# A nanobody against the cDENN domain of yeast ANR2

The target was the cDENN domain of ANR2, an uncharacterized protein from Saccharomyces cerevisiae.

Target sequence: HLVEYLPYWTRKLGPLIFPLWKASLLQSRILILVPQGESFELCNSLAYCVFLISMLPKNLIGNHVSDEYIKPIFTVSTSDIPFLESFKKGNGYVATTSEEILLYKPEIYDIVVKLTSSSTIEESPEKEVEILTASGEQNKATPLDLEVYEKLILG

Starting nanobody: QLQLVESGGGLVQAGGSMRLSCAASGSINFNAAGWHRQAPGKQRELVAAIVSSSTLYDDSVKGRFTISRDNTKNTVYLQMNSLKVEDTAVYYCARPDKYGYGSPGYWGQGTQVTVSS

Predicted structure:
Amino acid sequence: HLVEYLPYWTRKLGPLIFPLWKASLLQSRILILVPQGESFELCNSLAYCVFLISMLPKNLIGNHVSDEYIKPIFTVSTSDIPFLESFKKGNGYVATTSEEILLYKPEIYDIVVKLTSSSTIEESPEKEVEILTASGEQNKATPLDLEVYEKLILG
Amino acid sequence: QLQLVESGGGLVQAGGSMRLSCAASGSINFNAAGWHRQAPGKQRELVAAIVSSSTLYDDSVKGRFTISRDNTKNTVYLQMNSLKVEDTAVYYCARPDKYGYGSPGYWGQGTQVTVSS
Repeated sequence: HLVEYLPYWTRKLGPLIFPLWKASLLQSRILILVPQGESFELCNSLAYCVFLISMLPKNLIGNHVSDEYIKPIFTVSTSDIPFLESFKKGNGYVATTSEEILLYKPEIYDIVVKLTSSSTIEESPEKEVEILTASGEQNKATPLDLEVYEKLILG
Repeated sequence: QLQLVESGGGLVQAGGSMRLSCAASGSINFNAAGWHRQAPGKQRELVAAIVSSSTLYDDSVKGRFTISRDNTKNTVYLQMNSLKVEDTAVYYCARPDKYGYGSPGYWGQGTQVTVSS
């Protein structure tokens, strides 16, 4: 069941779940870069979880700011560039790809989520998931994100 | 310090061919590289890119240009066939740093390509 992936990704992302959640609310165009040999099913579950968490504010507060949610798009490749170009800034999506060359097209995405394989010796949390802008600046969890994560998710 | 040096530019007649080279000094993995061009009065634009075995081309050059690399020489090439006057530009070799695909951190000095009718 898709809900079962949410606890897994919450743990895997750690406090980075918050900048990713903010991106989803802002209708960002999000590419999830899948490492070679990793399961697309698992990585597509992340795309779906991003879509699901983007719906939480509307369900909780009852506001009708927008009926549009970030669009979950599953696996994409270079052949999908024309389709992705139809998503302008503010018209958000979340998609997965194993084709790093797509990052050479900064006009189709706002951020990329880079995943590191978890089949090896556990490294620092920062090496398992990174969130980057098209210019290569890292979106890191803030001290507040870490504090909220520790109190609400771990505590 | 990484330095990128383009060569192979010059004057060529429309319909002709030309091969650009980009040699890198320094010890880096040649996993990713790109060719960009800047025509007079225009912004620099991506022409072709290569990452591992994957390639990407601007629509205006598909079928005419081919990017390739030779890891033994730490060199990236751009083979340009069926050249048109509109291909006239300064061509730059660029490589991303670890994170900067949309804004490559390393650029060559550029080589002029002029296509005459």

All structures and effects described here were predicted by computation, and none was measured in an experiment. Residues are numbered sequentially along each chain, not by an antibody scheme.

The starting nanobody gathered around a target helix bearing Glu100, Ile101, Leu103 and Tyr104. Its Leu46, Ala49, Val51 and Pro96 surrounded target Tyr104, which also hydrogen-bonded to the backbone of binder Ala33. The CDR2 residues Val51, Ser54 and Leu56 covered target Ile101. In CDR3, Tyr101 lay against the helix and hydrogen-bonded to target Glu100, while Tyr99 and Gly102 made backbone hydrogen bonds with a nearby target loop, at Gly136 and Ala134 respectively.

## Step 1: Y99P

Y99P, in CDR3, was expected to reduce affinity. The tyrosine had hydrogen-bonded to target Glu130, rested against target Leu132 and Gly136, and paired with the latter's backbone. Proline, which has neither a hydroxyl nor a backbone NH, only grazed target Glu100 and Lys114. The pose shifted, and binder Tyr101 lost its hold on target Glu100. The starting design remained the baseline, the best design so far.

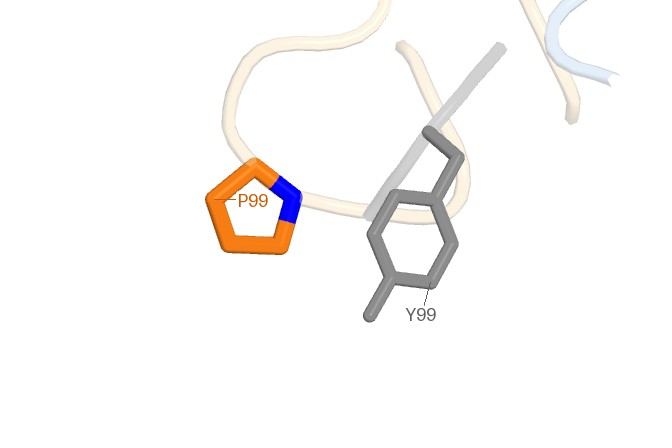
Y99P with the old binder laid onto the new pose, the old side chain gray and the new one orange; target residues, blue in close-ups, are too distant to appear here. Here and below, any dashes link polar atoms that lie close in one sampled model; the text counts only contacts that most of the models share.

## Step 2: Y99P and G102P

With Y99P and G102P together, the nanobody was predicted to bind more tightly. Binder Pro102 exchanged glycine's backbone hydrogen bond for packing against target Leu103, Tyr109, Val112, Leu132, Ala134 and Gly136. In the shifted pose, binder Tyr101 moved its hydrogen bond from target Glu100 to Glu130, and the backbone of binder Gly100 engaged the vacated glutamate.

Since Y99P alone had been unfavorable, the gain pointed to G102P, whose ring probably suited this largely hydrophobic patch. Both mutations entered the baseline.

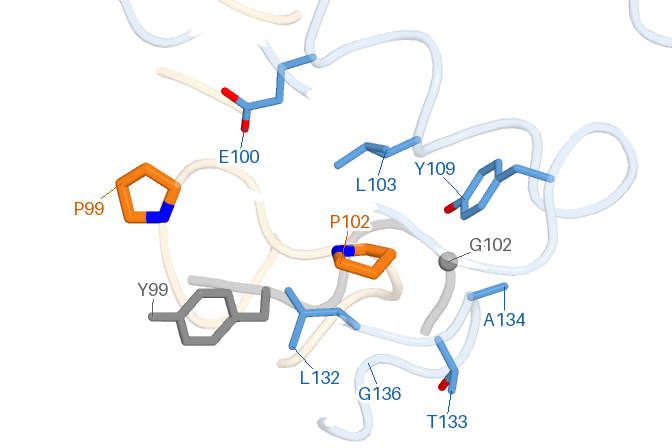
G102P and Y99P, with the old binder laid onto the new pose, near target Glu100, Leu103, Tyr109 and Leu132.

## Step 3: G34V and V51R

After G34V in CDR1 and V51R in CDR2, predicted affinity fell. Binder Val34 packed against target Tyr104, which glycine had scarcely reached. Binder Arg51 formed a salt bridge with target Glu100 but gave up valine's contacts with target Ile101 and Tyr104. The charge pair may not have repaid the lost nonpolar packing, although neither mutation was tested alone. Both were dropped.

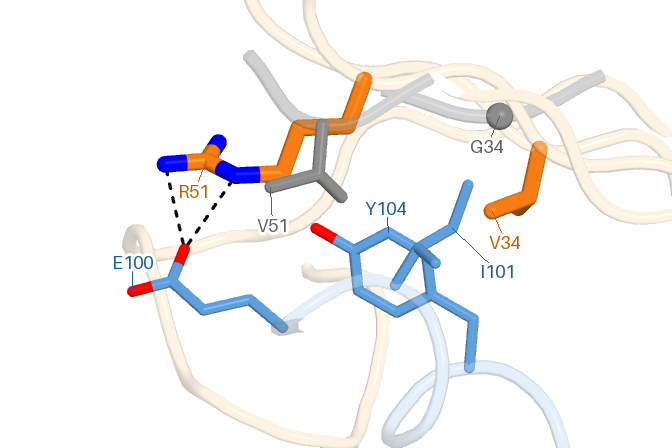
V51R and G34V beside target Glu100, Ile101 and Tyr104.

## Step 4: K98R and G105A

The CDR3 mutations K98R and G105A left predicted affinity about the same and were not kept. Unlike the lysine, binder Arg98 formed a salt bridge with target Glu130, but binder Tyr101 lost its hydrogen bond to that carboxylate. One polar partner may simply have replaced another. Binder position 105 made no lasting contact either way.

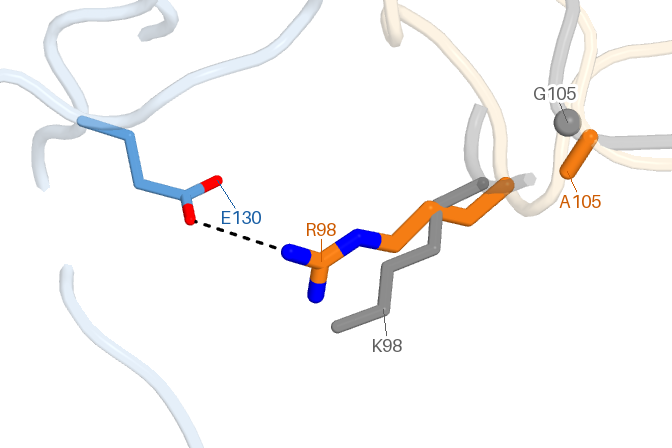
K98R and G105A with target Glu130.

## Step 5: D97E and S103G

With D97E and S103G, also in CDR3, the modelled interface improved. Neither acid at binder position 97 held the target steadily. Binder Ser103 had rested on target Ser135, whereas glycine only brushed target Ala134. These contacts did not explain the gain, though a more comfortable loop conformation was one possibility. The pair was carried forward.

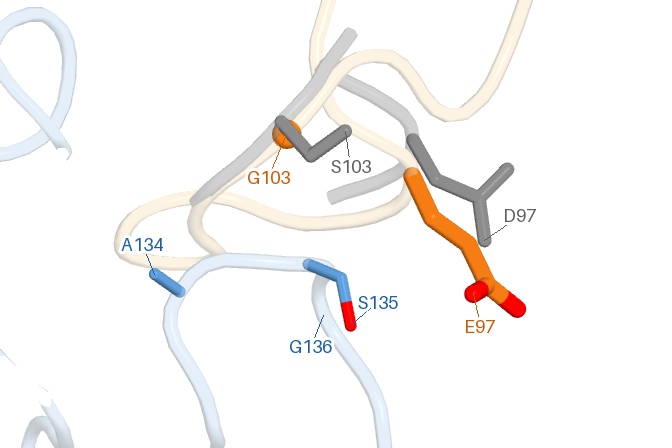
S103G and D97E with target Ala134, Ser135 and Gly136.

## Step 6: F30L

F30L, in CDR1, was expected to enhance affinity and joined the baseline. Neither the aromatic ring nor the smaller aliphatic side chain had a persistent contact with the target. Any benefit was presumably indirect, perhaps arising from how CDR1 settled against the rest of the nanobody.

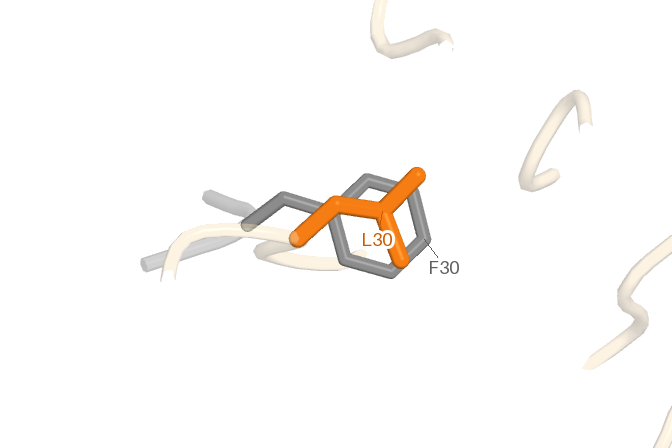
F30L, with no target residue near enough to be drawn.

## Step 7: L56V and P96L

L56V in CDR2 and P96L in CDR3 were predicted to destabilize the complex severely and were discarded. Binder Leu56 had spanned target Ile101, Tyr104 and Lys105, while binder Pro96 had lightly touched target Glu100 and Tyr104. The variant could not be placed reliably, so its contacts were unknown. Valine's shorter reach or the loss of proline's restraint on the loop could have contributed.

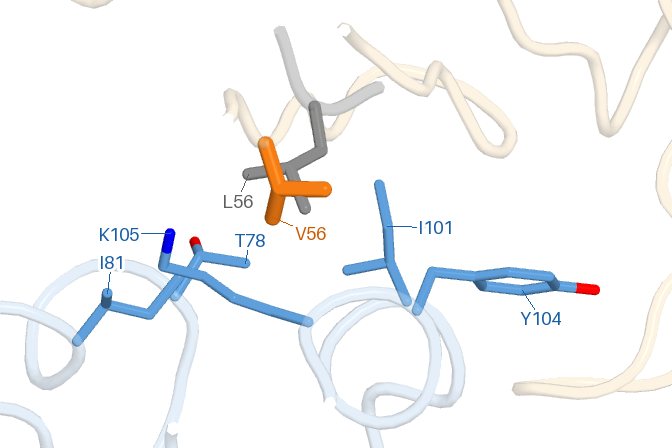
L56V near target Ile81, Ile101, Tyr104 and Lys105.

## Step 8: A33V

A33V, in CDR1, made little difference to predicted affinity. Like alanine in the baseline, valine only skimmed target Tyr104, so its extra methyl groups found no new packing. Binder Pro102 lost contact with target Tyr109 and Gly136 at no evident cost. Alanine was retained.

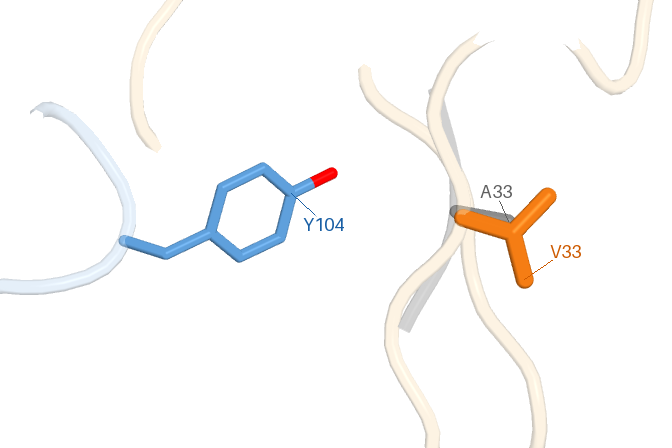
A33V beside target Tyr104.

## Step 9: G34V and L56S

When G34V was combined with L56S, the modelled interface deteriorated sharply, and the baseline stood. No dependable binding arrangement emerged. Binder Gly34 had been at the fringe of target Tyr104, whereas binder Leu56 had covered that ring and target Ile101 and Lys105. A small, polar serine would probably replace this cover poorly, but Val34 may also have crowded the site.

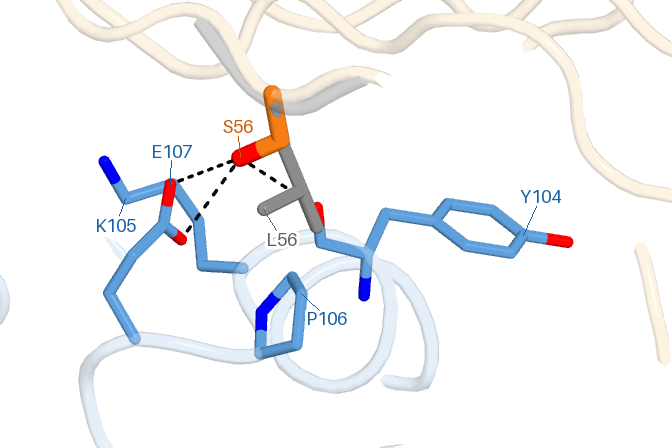
L56S, with the old binder laid onto the new pose, near target Tyr104, Lys105, Pro106 and Glu107.

## Step 10: P96R and P102G

The variant carrying P96R and P102G was predicted to bind far more weakly and was set aside. Binder Pro96 had been marginal to the interface, but Pro102 had nestled among target Leu103, Tyr109 and Leu132. The new placement was too uncertain to assign contacts. Removing both prolines plausibly cost CDR3 rigidity as well as hydrophobic packing.

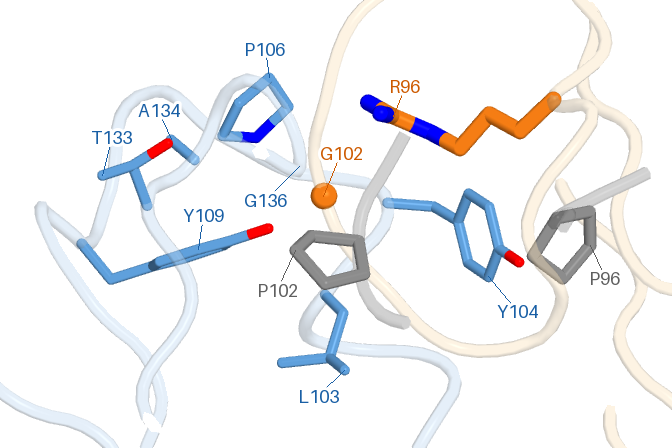
P102G and P96R with target Leu103, Tyr104, Tyr109 and Ala134.

## Step 11: S52G and K98R

S52G in CDR2 and K98R in CDR3 produced no clear change in predicted affinity. Neither position engaged the target consistently before or after mutation. The arginine's salt bridge from step 4 did not recur, suggesting that it was not a robust interaction. Neither mutation was adopted.

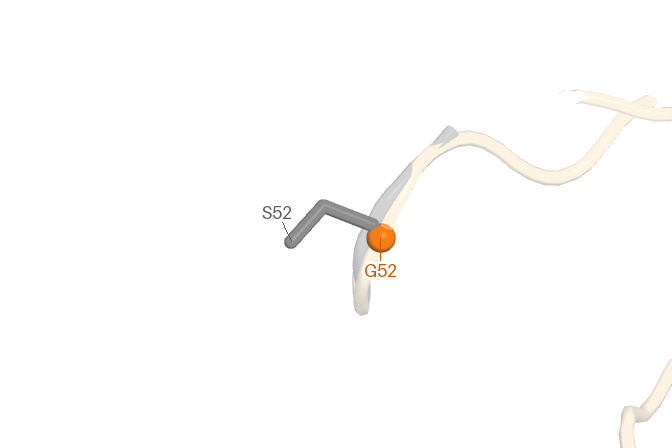
S52G, with no target residue within drawing distance.

## Step 12: V51F

V51F was predicted to destabilize the complex. Phenylalanine met the same target residues as valine, namely Glu100, Ile101 and Tyr104, but neighboring contacts were rearranged. Binder Ala49 gained target Ile101 while binder Ser54 lost it, and binder Leu56 traded target Tyr104 for Ile81. The larger ring probably disturbed a surface better matched by compact valine, which stayed.

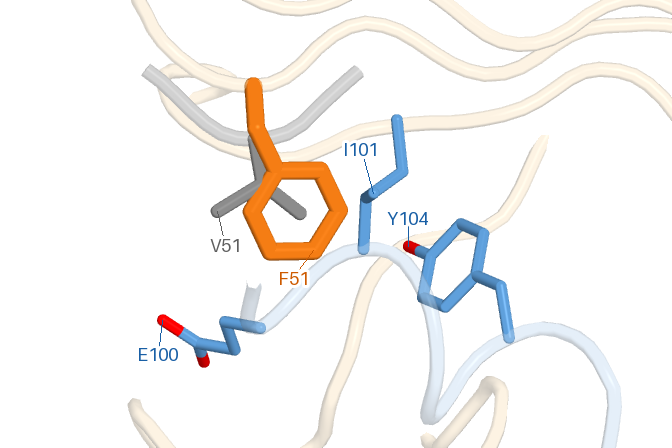
V51F against target Glu100, Ile101 and Tyr104.

## Step 13: S52D and P102G

With S52D and P102G, predicted affinity fell steeply, and both were rejected. Binder position 52 remained without a steady partner. Binder Gly102 merely brushed target Leu103 and Tyr104, where proline had packed against target Leu103, Tyr109, Leu132, Ala134 and Gly136. Vacating that patch was the likelier cause, consistent with step 10, though the aspartate was not tested separately.

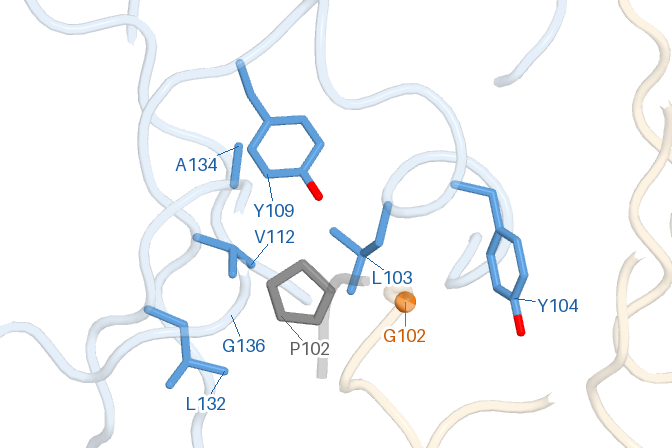
P102G amid target Leu103, Tyr109, Val112, Leu132 and Ala134.

## Step 14: A33L and G100W

A33L in CDR1 and G100W in CDR3 were expected to reduce affinity slightly. The backbone of binder Leu33 gained a hydrogen bond to target Tyr104. Binder Trp100 kept glycine's backbone bond to target Glu100 and spread across the target's Leu33, Pro35, Ser98, Glu99, Glu100 and Lys114.

Meanwhile, binder Ser54 and Leu56 lost some helix contacts, and binder Tyr101 lost a hydrogen bond to target Gln138. Those losses, or the cost of covering charged groups, may have outweighed the added packing. The baseline was unchanged.

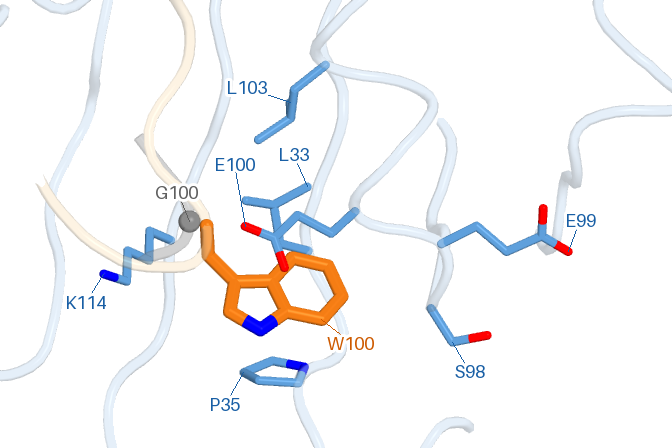
G100W near target Leu33, Pro35, Glu99, Glu100 and Lys114.

## Step 15: A49V

With A49V, in CDR2, the nanobody was predicted to bind slightly more weakly. Valine retained contact with target Tyr104 and added Ile101, but binder Leu56 and Ser54 respectively lost those same partners. The branched side chain seemed to gain contact at its neighbors' expense, and it was not kept.

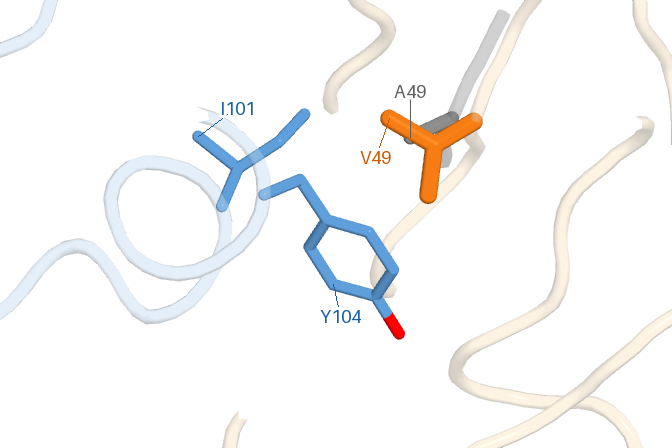
A49V beside target Ile101 and Tyr104.

## Step 16: S52D and G103S

S52D and the reversion G103S left the modelled interface about as favorable as before, so the baseline held. Binder Asp52 grazed target Gln36, and the restored serine lay against target Ser135 and hydrogen-bonded to its backbone. Possibly offsetting this, binder Tyr101 lost its bond to target Gln138, and binder Lys98 approached the similarly charged target Lys127. Glycine at binder position 103 thus appeared dispensable in this combination.

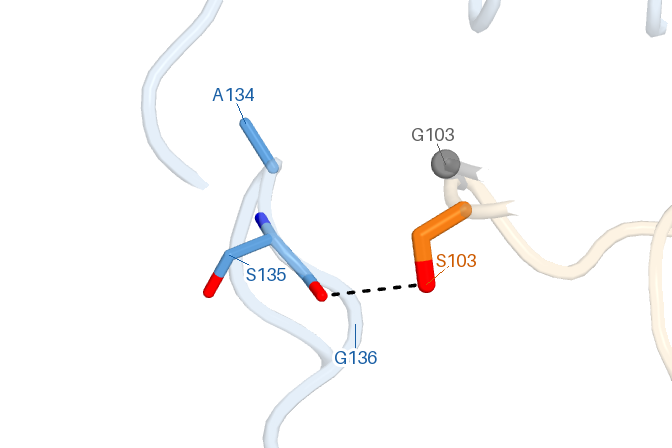
G103S alongside target Ala134, Ser135 and Gly136.

## Step 17: S52D and G105L

After S52D and G105L, predicted affinity stayed roughly level, and neither mutation was retained. Neither site had a stable target contact before or after. Target Tyr104 gained hydrogen bonds to the backbones of binder Ala32 and Ala33 but lost packing from binder Val51 and Leu56, changes that may have balanced out.

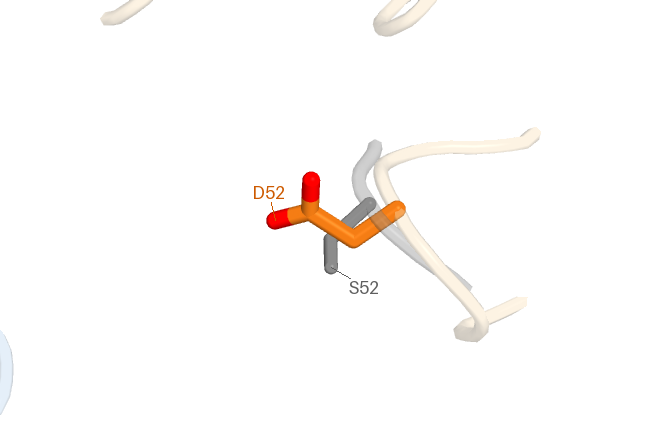
S52D, with no target residue close enough to show.

## The resulting design

The best design was the baseline established in step 6, carrying F30L, D97E, Y99P, G102P and S103G. It was predicted to bind far more tightly than the starting nanobody, with moderate confidence in the modelled interface.

Final nanobody: QLQLVESGGGLVQAGGSMRLSCAASGSINLNAAGWHRQAPGKQRELVAAIVSSSTLYDDSVKGRFTISRDNTKNTVYLQMNSLKVEDTAVYYCARPEKPGYPGPGYWGQGTQVTVSS

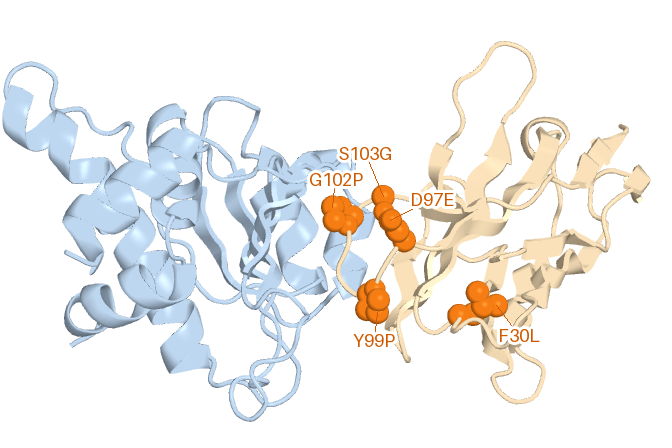
The whole final complex, with the target pale blue, the binder pale orange and the side chains that differ from the start as orange spheres.

## What the predictions favored

On the target helix, the predictions favored aliphatic side chains of well-matched size around Ile101 and Tyr104. Binder Leu46, Ala49, Val51 and Leu56 provided them, assisted by the small Ser54. Added bulk at binder position 49 or 51 was unfavorable, and both variants that shortened Leu56 fared very poorly, although each carried a second mutation.

In CDR3, the clearest preference was for Pro102 against the target patch formed by Leu103, Tyr109 and Leu132. Beside it, binder Tyr101 offered a ring for packing and hydrogen bonds to target Glu130 and Gln138, while binder Gly100 needed only its backbone to engage target Glu100. Binder Pro99 was accepted only alongside Pro102. Binder Leu30 and the Glu97–Gly103 pair were also favored, for reasons the contacts did not reveal.

Variants with new salt bridges or a broad tryptophan contact brought no predicted gain, and each gave up existing interactions. The predictions therefore favored keeping proline on the hydrophobic patch, preserving the reach of binder Leu56, and avoiding larger side chains at binder positions 49 and 51.